Q: How does the starting design, a 91-residue minibinder, sit on its target, a Tse2 ADP-ribosyltransferase toxin domain-containing protein from Cyanophyceae?

Starting binder: NEEETMKKIKRLIKKVFKEFGVDYDEMEVTVSATGKIFALILIKEEISYKEKREIEERIKEELEKNGFNAKILGSSIPPNILLFSVRVKPQ

Target: MSYNEDENPGNEVEPAVILTITLYAFCNKISPRPPRPNLDLTLINDLVVPTQTPTGASTFADIRYAPLTGHYYRLDKGTRFPSGLAVIADGKEVGGTHSLTHHTIYPIRPMPIIEFVEKFLNCGWVYVGKKEIRYKV

Predicted complex (target, then binder):
């Protein structure tokens, strides 16, 4: 009755998420900033979990209006996100220190925190340069 | 209490960074609702994966000597990013 060892149960197709706008992220000259456990990501034990209001890694569609300075990276329009990651434009809703161009990259299902962090860092960020001046008021 | 625990974890990790002469840009020690503690460190300098591993193992050792269990997470991510999960050892 047995034929193959197994078929991968996770072989079901997840919707591909394709980035529809170029995004920018800040940190240092080595990498974009990973999302912070318990501050940017909601955790149950070692699993990041999706929330009704998505939380995750902060990005901006227009670097000029980002309220930050420092080294920054580009993730190009057309990028295919790794499985389990999605993005939402939430600048109008989050307020505070966020700009209107803010986007959150977030987990769409539970996964180990290290899996999310690795996927985020490996989705194709390209170093651009250093932003010296915050946007004008 | 959680404040003292997180301060102690930060102090122990800072001690290891001083031993190696390596600076960091950020150190975030946070606790989840279930009491699981995570430490995320962004190292300022570009380091090798070998040096990352040495720092990680020394941090794990230092935490374990001081009443914590620590697990190194994500050694395959860029070497300047360190991630740990930590819990207080039961007596």
């Amino acid at each position: 009755m047995s034929y193959n060892e197994d078929e991968n149960p996770g072989n079901e197709v997840e919707p591909a998420v394709i980035l529809t706008i170029t995004l920018y992220a800040f940190c240092n000259k080595i990498s974009p900033r990973p999302p912070r456990p318990n501050l940017d990501l909601t955790l149950i034990n070692d699993l990041v979990v999706p929330t009704q209001t998505p939380t995750g890694a902060s990005t901006f569609a227009d670097i000029r209006y980002a309220p930050l300075t420092g080294h920054y990276y580009r993730l190009d329009k057309g990028t295919r996100f790794p499985s389990g990651l999605a993005v939402i434009a939430d600048g109008k809703e989050v307020g505070g220190t966020h700009s209107l161009t803010h986007h959150t990259i977030y987990p769409i299902r539970p996964m180990p925190i290290i899996e999310f962090v690795e996927k985020f860092l490996n989705c194709g960020w390209v170093y651009v340069g250093k932003k010296e001046i915050r946007y004008k008021v | 209490n959680e404040e003292e625990t997180m301060k102690k974890i930060k102090r122990l990790i800072k001690k290891v960074f001083k031993e190696f002469g390596v600076d960091y840009d950020e150190m975030e020690v946070t606790v989840s609702a279930t009491g699981k503690i995570f430490a995320l460190i962004l190292i300022k300098e570009e380091i090798s994966y070998k040096e990352k591993r040495e720092i990680e193992e020394r941090i794990k050792e230092e935490l374990e000597k001081n009443g914590f269990n620590a697990k190194i997470l994500g050694s395959s991510i860029p070497p300047n990013i360190l991630l740990f999960s930590v819990r207080v050892k039961p007596q």

A: Two binder strands lie along the target loop spanning R33 to D46, while binder I77 and its neighbors meet the target helix bearing I114, E118 and L121. All structures and outcomes here are computed, not measured. Each mutant is built on, and compared with, the best binder so far, called the template.

Q: Binder V31 grazes target N38, L42 rests on target R33 and P34, and E46 on target I30. With V31L, L42F and E46F, would the complex be more or less stable?

A: Far less stable, by prediction. No reliable pose emerges. The rings may crowd the loop, but no mutation can be singled out.

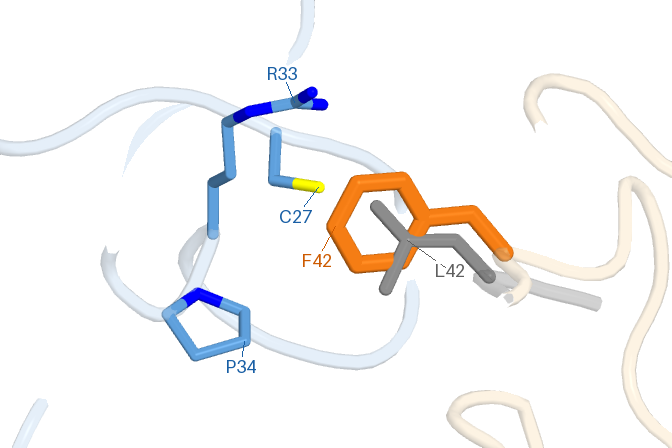
L42F beside target C27, R33 and P34, with the old side chain gray, the new orange and target residues blue. Only one of the repeated predictions is pictured each time, with dashes for its possible hydrogen bonds; some don't hold up in repeat predictions, and the text doesn't count them.

Q: Binder S76 hydrogen-bonds to target E118. If we make S76K, do we lose affinity?

A: No, predicted affinity rises, and this becomes the template. K76 leans on target E118 and makes backbone hydrogen bonds with it and target N122. Elsewhere, binder T34 gains contact with target I44, while binder D25 releases target N28, so a subtle reseating may contribute.

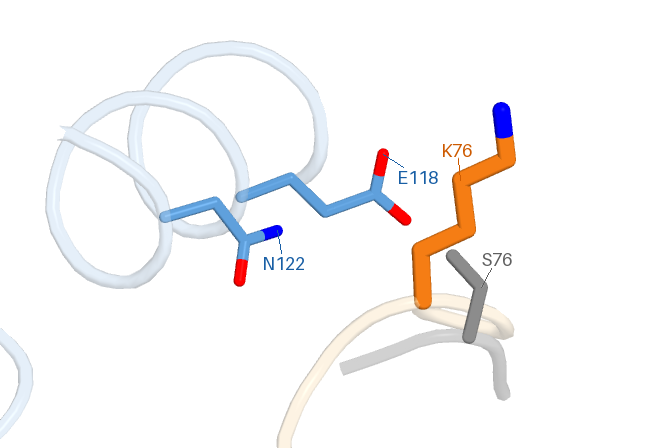
S76K with target E118 and N122.

Q: Binder T30 hydrogen-bonds to target P37 and N38, V31 brushes that asparagine, and L40 covers target P34, R36 and P37. True or false: T30L, V31Q and L40Q would favor binding.

A: False; they are predicted to disfavor it strongly, leaving no dependable pose. Removing a hydroxyl and making a greasy contact polar plausibly mismatches the loop.

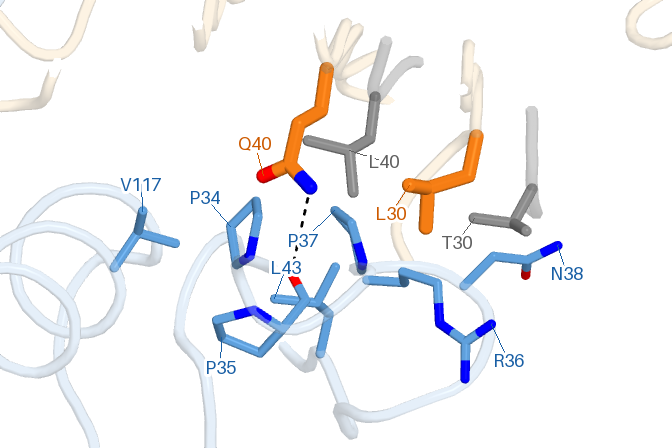
L40Q and T30L near target P34, R36, P37 and N38.

Q: Binder T34 touches target I44 and hydrogen-bonds to target N45. Briefly: T34Y and binding?

A: Greatly impairs it, as modelled. Y34 still touches target I44 but loses the bonds to target N45. Its hydroxyl probably sits too far out to replace threonine's.

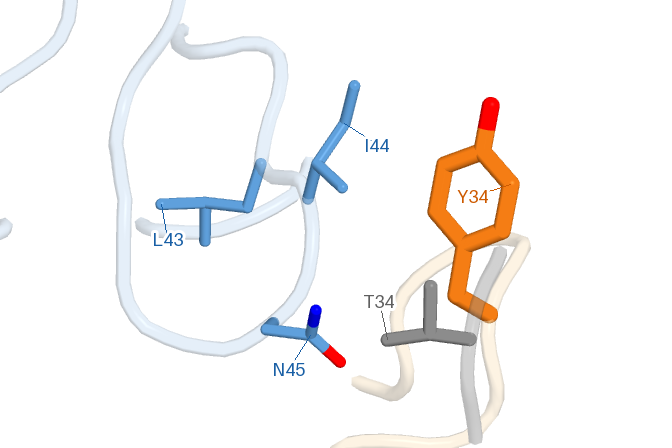
T34Y beside target L43, I44 and N45.

Q: Binder E26 forms a salt bridge with target R33, and P78 now lies against target S31. Are E26W and P78T likely to strengthen binding?

A: No, they are predicted to weaken it greatly. W26 covers target R33, P34 and R36, and T78 hydrogen-bonds to target E118, but the binder shifts and its T34 leaves target I44 and N45. That shift and the lost charge pair may outweigh the gains.

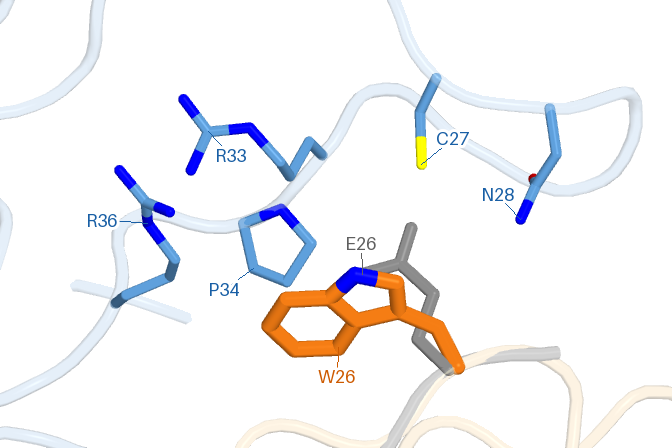
E26W near target R33, P34 and R36, with the old binder laid onto the new pose.

Q: Binder T34 holds target I44 and N45, and I77 meets target I114, E118 and L121. Would T34L with I77N make the complex more or less stable?

A: Much less stable in the prediction, with no trustworthy pose. Leucine's side chain cannot hydrogen-bond, and asparagine likely suits the greasy helix face poorly.

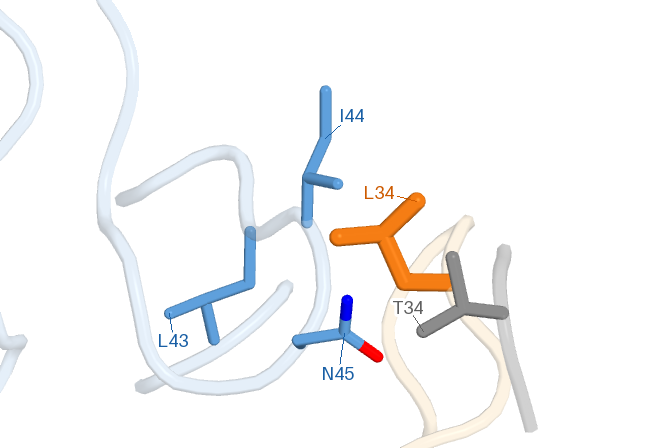
T34L near target L43, I44 and N45, with the mutant laid onto the template's pose.

Q: Binder S32 touches target L43, and I77 sits on that helix. Do S32D and I77L cost affinity?

A: No, computed affinity improves, and both enter the template. D32 keeps target L43 and hydrogen-bonds to the backbone of target N45, as binder T34 lets go. L77 trades target L121 for V117. Either the new bond or the repacking could be responsible.

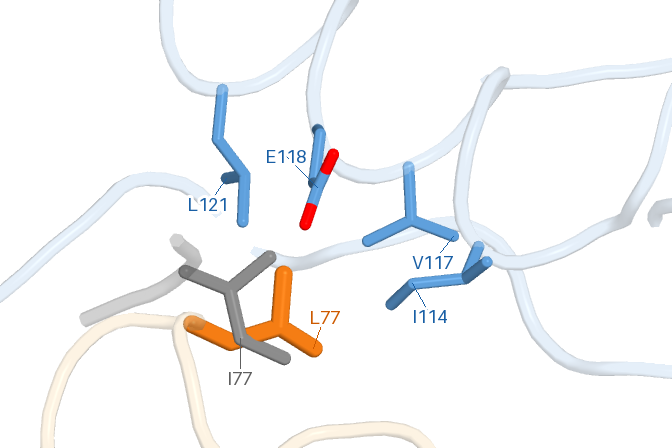
I77L against target I114, V117, E118 and L121.

Q: Binder K36 pairs with target D46, L77 contacts target I114, V117 and E118, and I81 spans target P34 and L121. True or false: K36G, L77I and I81L would favor binding.

A: False; modelled binding is far worse. Glycine forfeits the salt bridge, I77 swaps target V117 for L121, and L81 keeps only target P34. Binder D32 and L40 also lose contacts, suggesting widespread loosening.

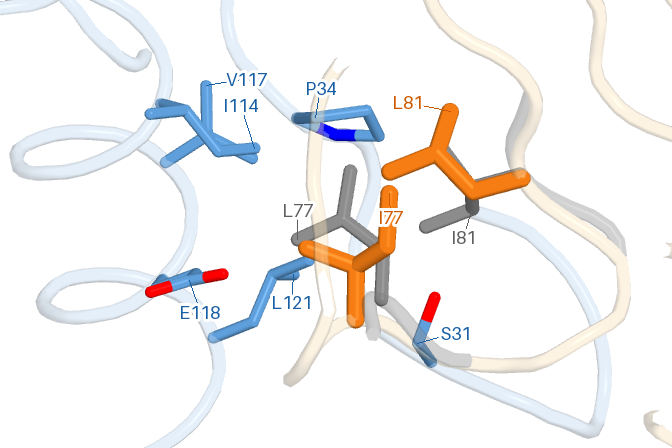
L77I and I81L with target P34, I114, V117 and L121.

Q: Binder T30 hydrogen-bonds to target N38 and the backbone of target P37, and touches target L39. Briefly: T30D and binding?

A: Severely impairs it, by prediction. D30 merely rests against target N38, with both bonds gone. Threonine's hydroxyl can donate a hydrogen bond to a backbone carbonyl, whereas charged aspartate cannot, which likely explains the drop.

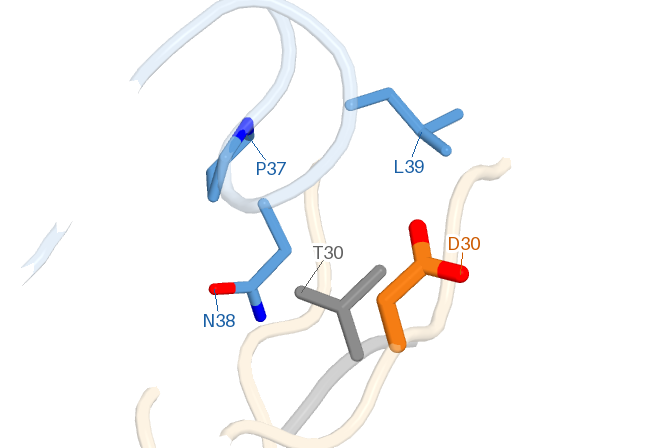
T30D beside target P37, N38 and L39.

Q: Binder E26 pairs with target R33, D32 holds target L43 and N45, and K44 skims target I30. Are E26W, D32V and K44I likely to strengthen binding?

A: No, much weaker binding is expected, and the pose is uncertain. Giving up both a salt bridge and a hydrogen bond is a plausible cause.

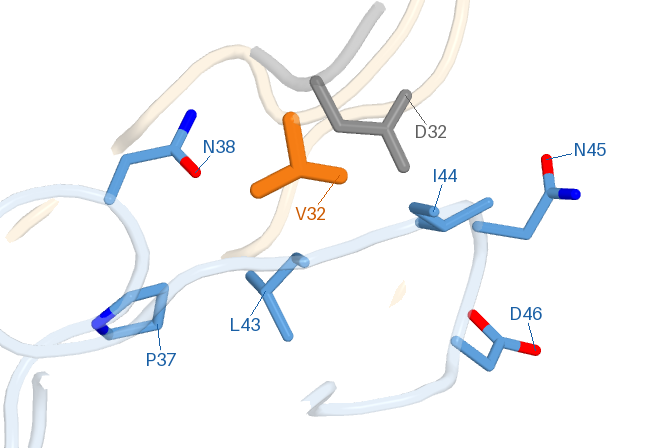
D32V near target L43, I44, N45 and D46.

Q: Binder L40 covers target P34, R36 and P37, E46 touches target I30, and I81 reaches target P34 and L121. With L40Q, E46A and I81L, is the complex more or less stable?

A: Far less stable, as computed. Q40 bonds to the backbone of target P35 but retains only P37 of its old partners. A46 keeps its contact, while L81 loses target L121. One hydrogen bond apparently cannot repay the lost packing.

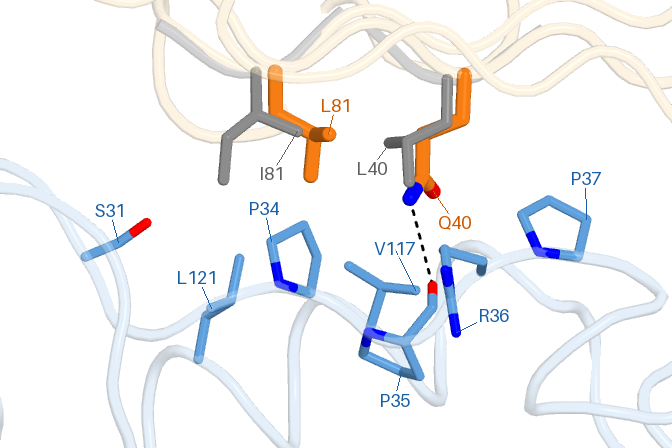
L40Q and I81L among target P34, P35, P37 and L121.

Q: Binder D25 grazes target N28, K36 pairs with target D46, and L73 skims target I113 and I114. If we make D25K, K36G and L73Y, do we lose affinity?

A: Yes, predicted affinity falls steeply. K25 bonds to the backbone of target C27, and Y73 bonds to target D46 and touches target I113. The salt bridge vanishes again, casting suspicion on K36G, though it is never tested alone.

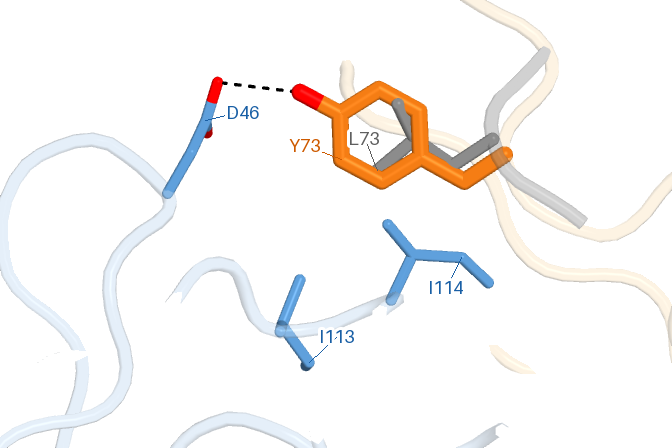
L73Y with target D46, I113 and I114.

Q: Binder G74 hardly reaches target I114, and N80 rests on target I30. True or false: G74Y and N80Q would favor binding.

A: False; the prediction is far worse. Both positions keep similar contacts, so these don't explain it. Perhaps the binder loop needs glycine's flexibility.

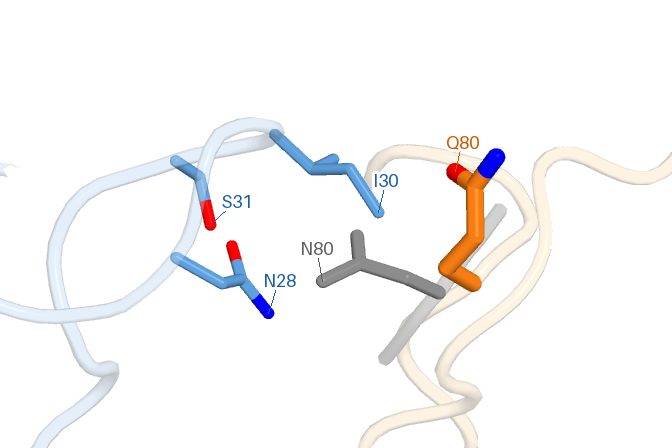
N80Q beside target N28, I30 and S31.

Q: Binder K36 lies against target D46, K44 brushes target I30, and I81 spans target P34 and L121. Briefly: K36R, K44V, I81N and binding?

A: They sharply impair modelled binding. R36 preserves the salt bridge, V44 makes no lasting contact, and N81 exchanges its packing for a hydrogen bond to target S31. That exchange may be costly, as may binder D32 losing its bond.

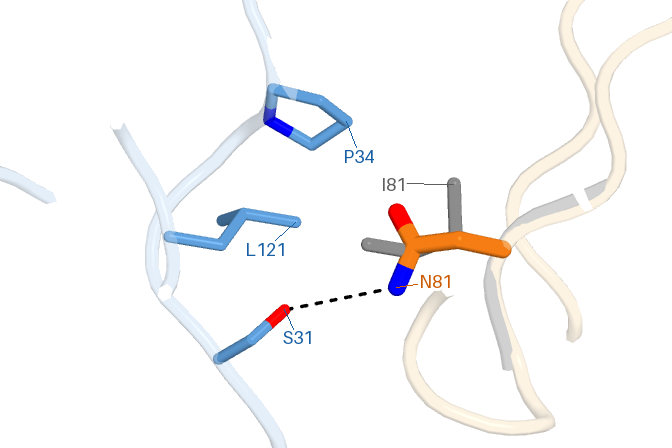
I81N with target S31, P34 and L121.

Q: Binder V31 grazes target N38, L77 sits on the target helix, and L83 skims target P37 and I114. Are V31N, L77K and L83S likely to strengthen binding?

A: No, predicted binding is far weaker, without a convincing pose. Turning three hydrophobic side chains polar may undermine the helix contact or the binder's own fold.

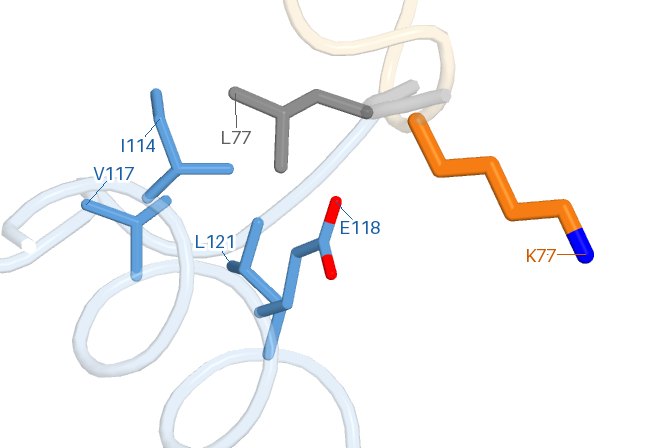
L77K facing target I114, V117, E118 and L121.

Q: Binder E28 touches target R36, F38 covers target P37, L43 and D46, and K76 now only brushes target E118. Would E28N, F38Y and K76S leave the complex more or less stable?

A: More stable, by prediction, so all three join the template. N28 adds target L39, and S76 regains its bond to target E118. Y38 keeps the ring's contacts while bonding to the backbone of target N45 and D46. Adding bonds without sacrificing packing probably helps, though the credit cannot be divided.

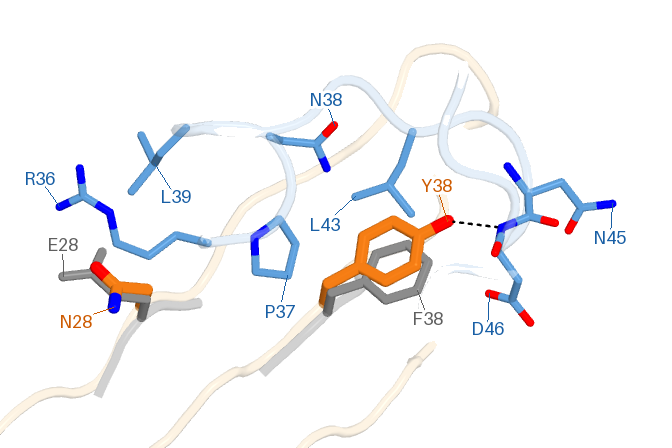
F38Y and E28N with target R36, P37, L39, L43, N45 and D46.

Q: Binder E26 pairs with target R33, D32 bonds to target N45, and L73 grazes target D46, I113 and I114. Do we lose affinity with E26Q, D32L and L73D?

A: Yes, computed affinity drops heavily. Q26 touches target R33 and R36 without a salt bridge, L32 meets target N38 and L43 without a hydrogen bond, and D73 only skims target I114. Binder T30 also loses its bond to target N38, so weakened polar anchoring is a likely cause.

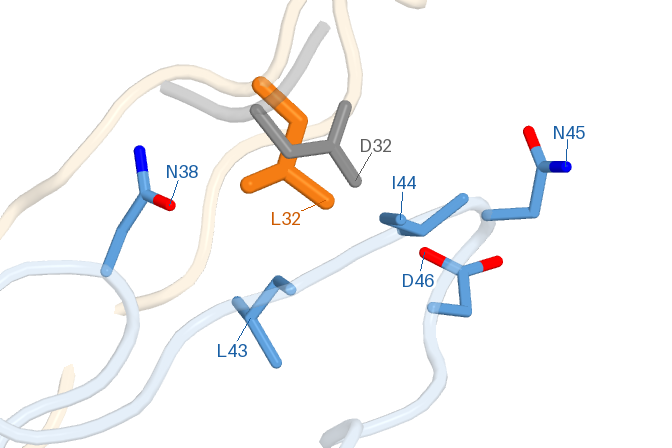
D32L near target N38, L43 and N45.

Q: Which design is best overall?

A: The one carrying E28N, S32D, F38Y and I77L, with position 76 back to serine. It is predicted to bind far better than the start, with a confidently modelled interface.

Final binder: NEEETMKKIKRLIKKVFKEFGVDYDEMNVTVDATGKIYALILIKEEISYKEKREIEERIKEELEKNGFNAKILGSSLPPNILLFSVRVKPQ

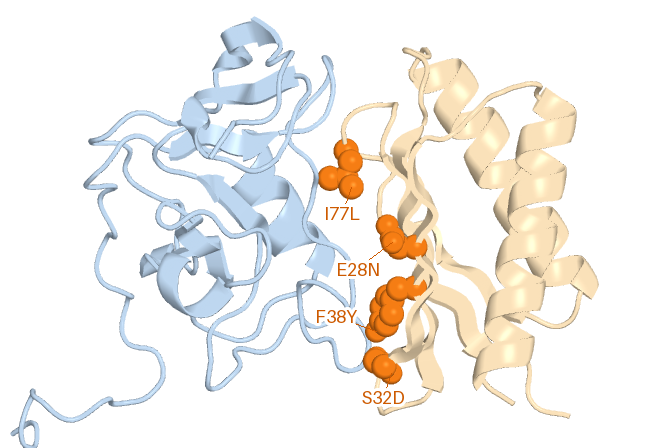
The final complex, target pale blue and binder pale orange, with side chains that differ from the start as orange spheres.

Q: What does this target want from a binder?

A: Along the target loop, the predictions favor well-placed polar groups on the binder: T30's hydroxyl for target P37 and N38, D32 and Y38 for the backbone around target N45, acidic E26 for target R33, and basic K36 for target D46. They also favor aliphatic L40, L42 and I81 around target P34, and L77 on the target helix.

They disfavor aspartate at binder position 30 and tyrosine at 34, each tested alone. Combined mutants suggest also avoiding polar replacements at 40, 77 and 81, and trading salt bridges or hydrogen bonds for bulk.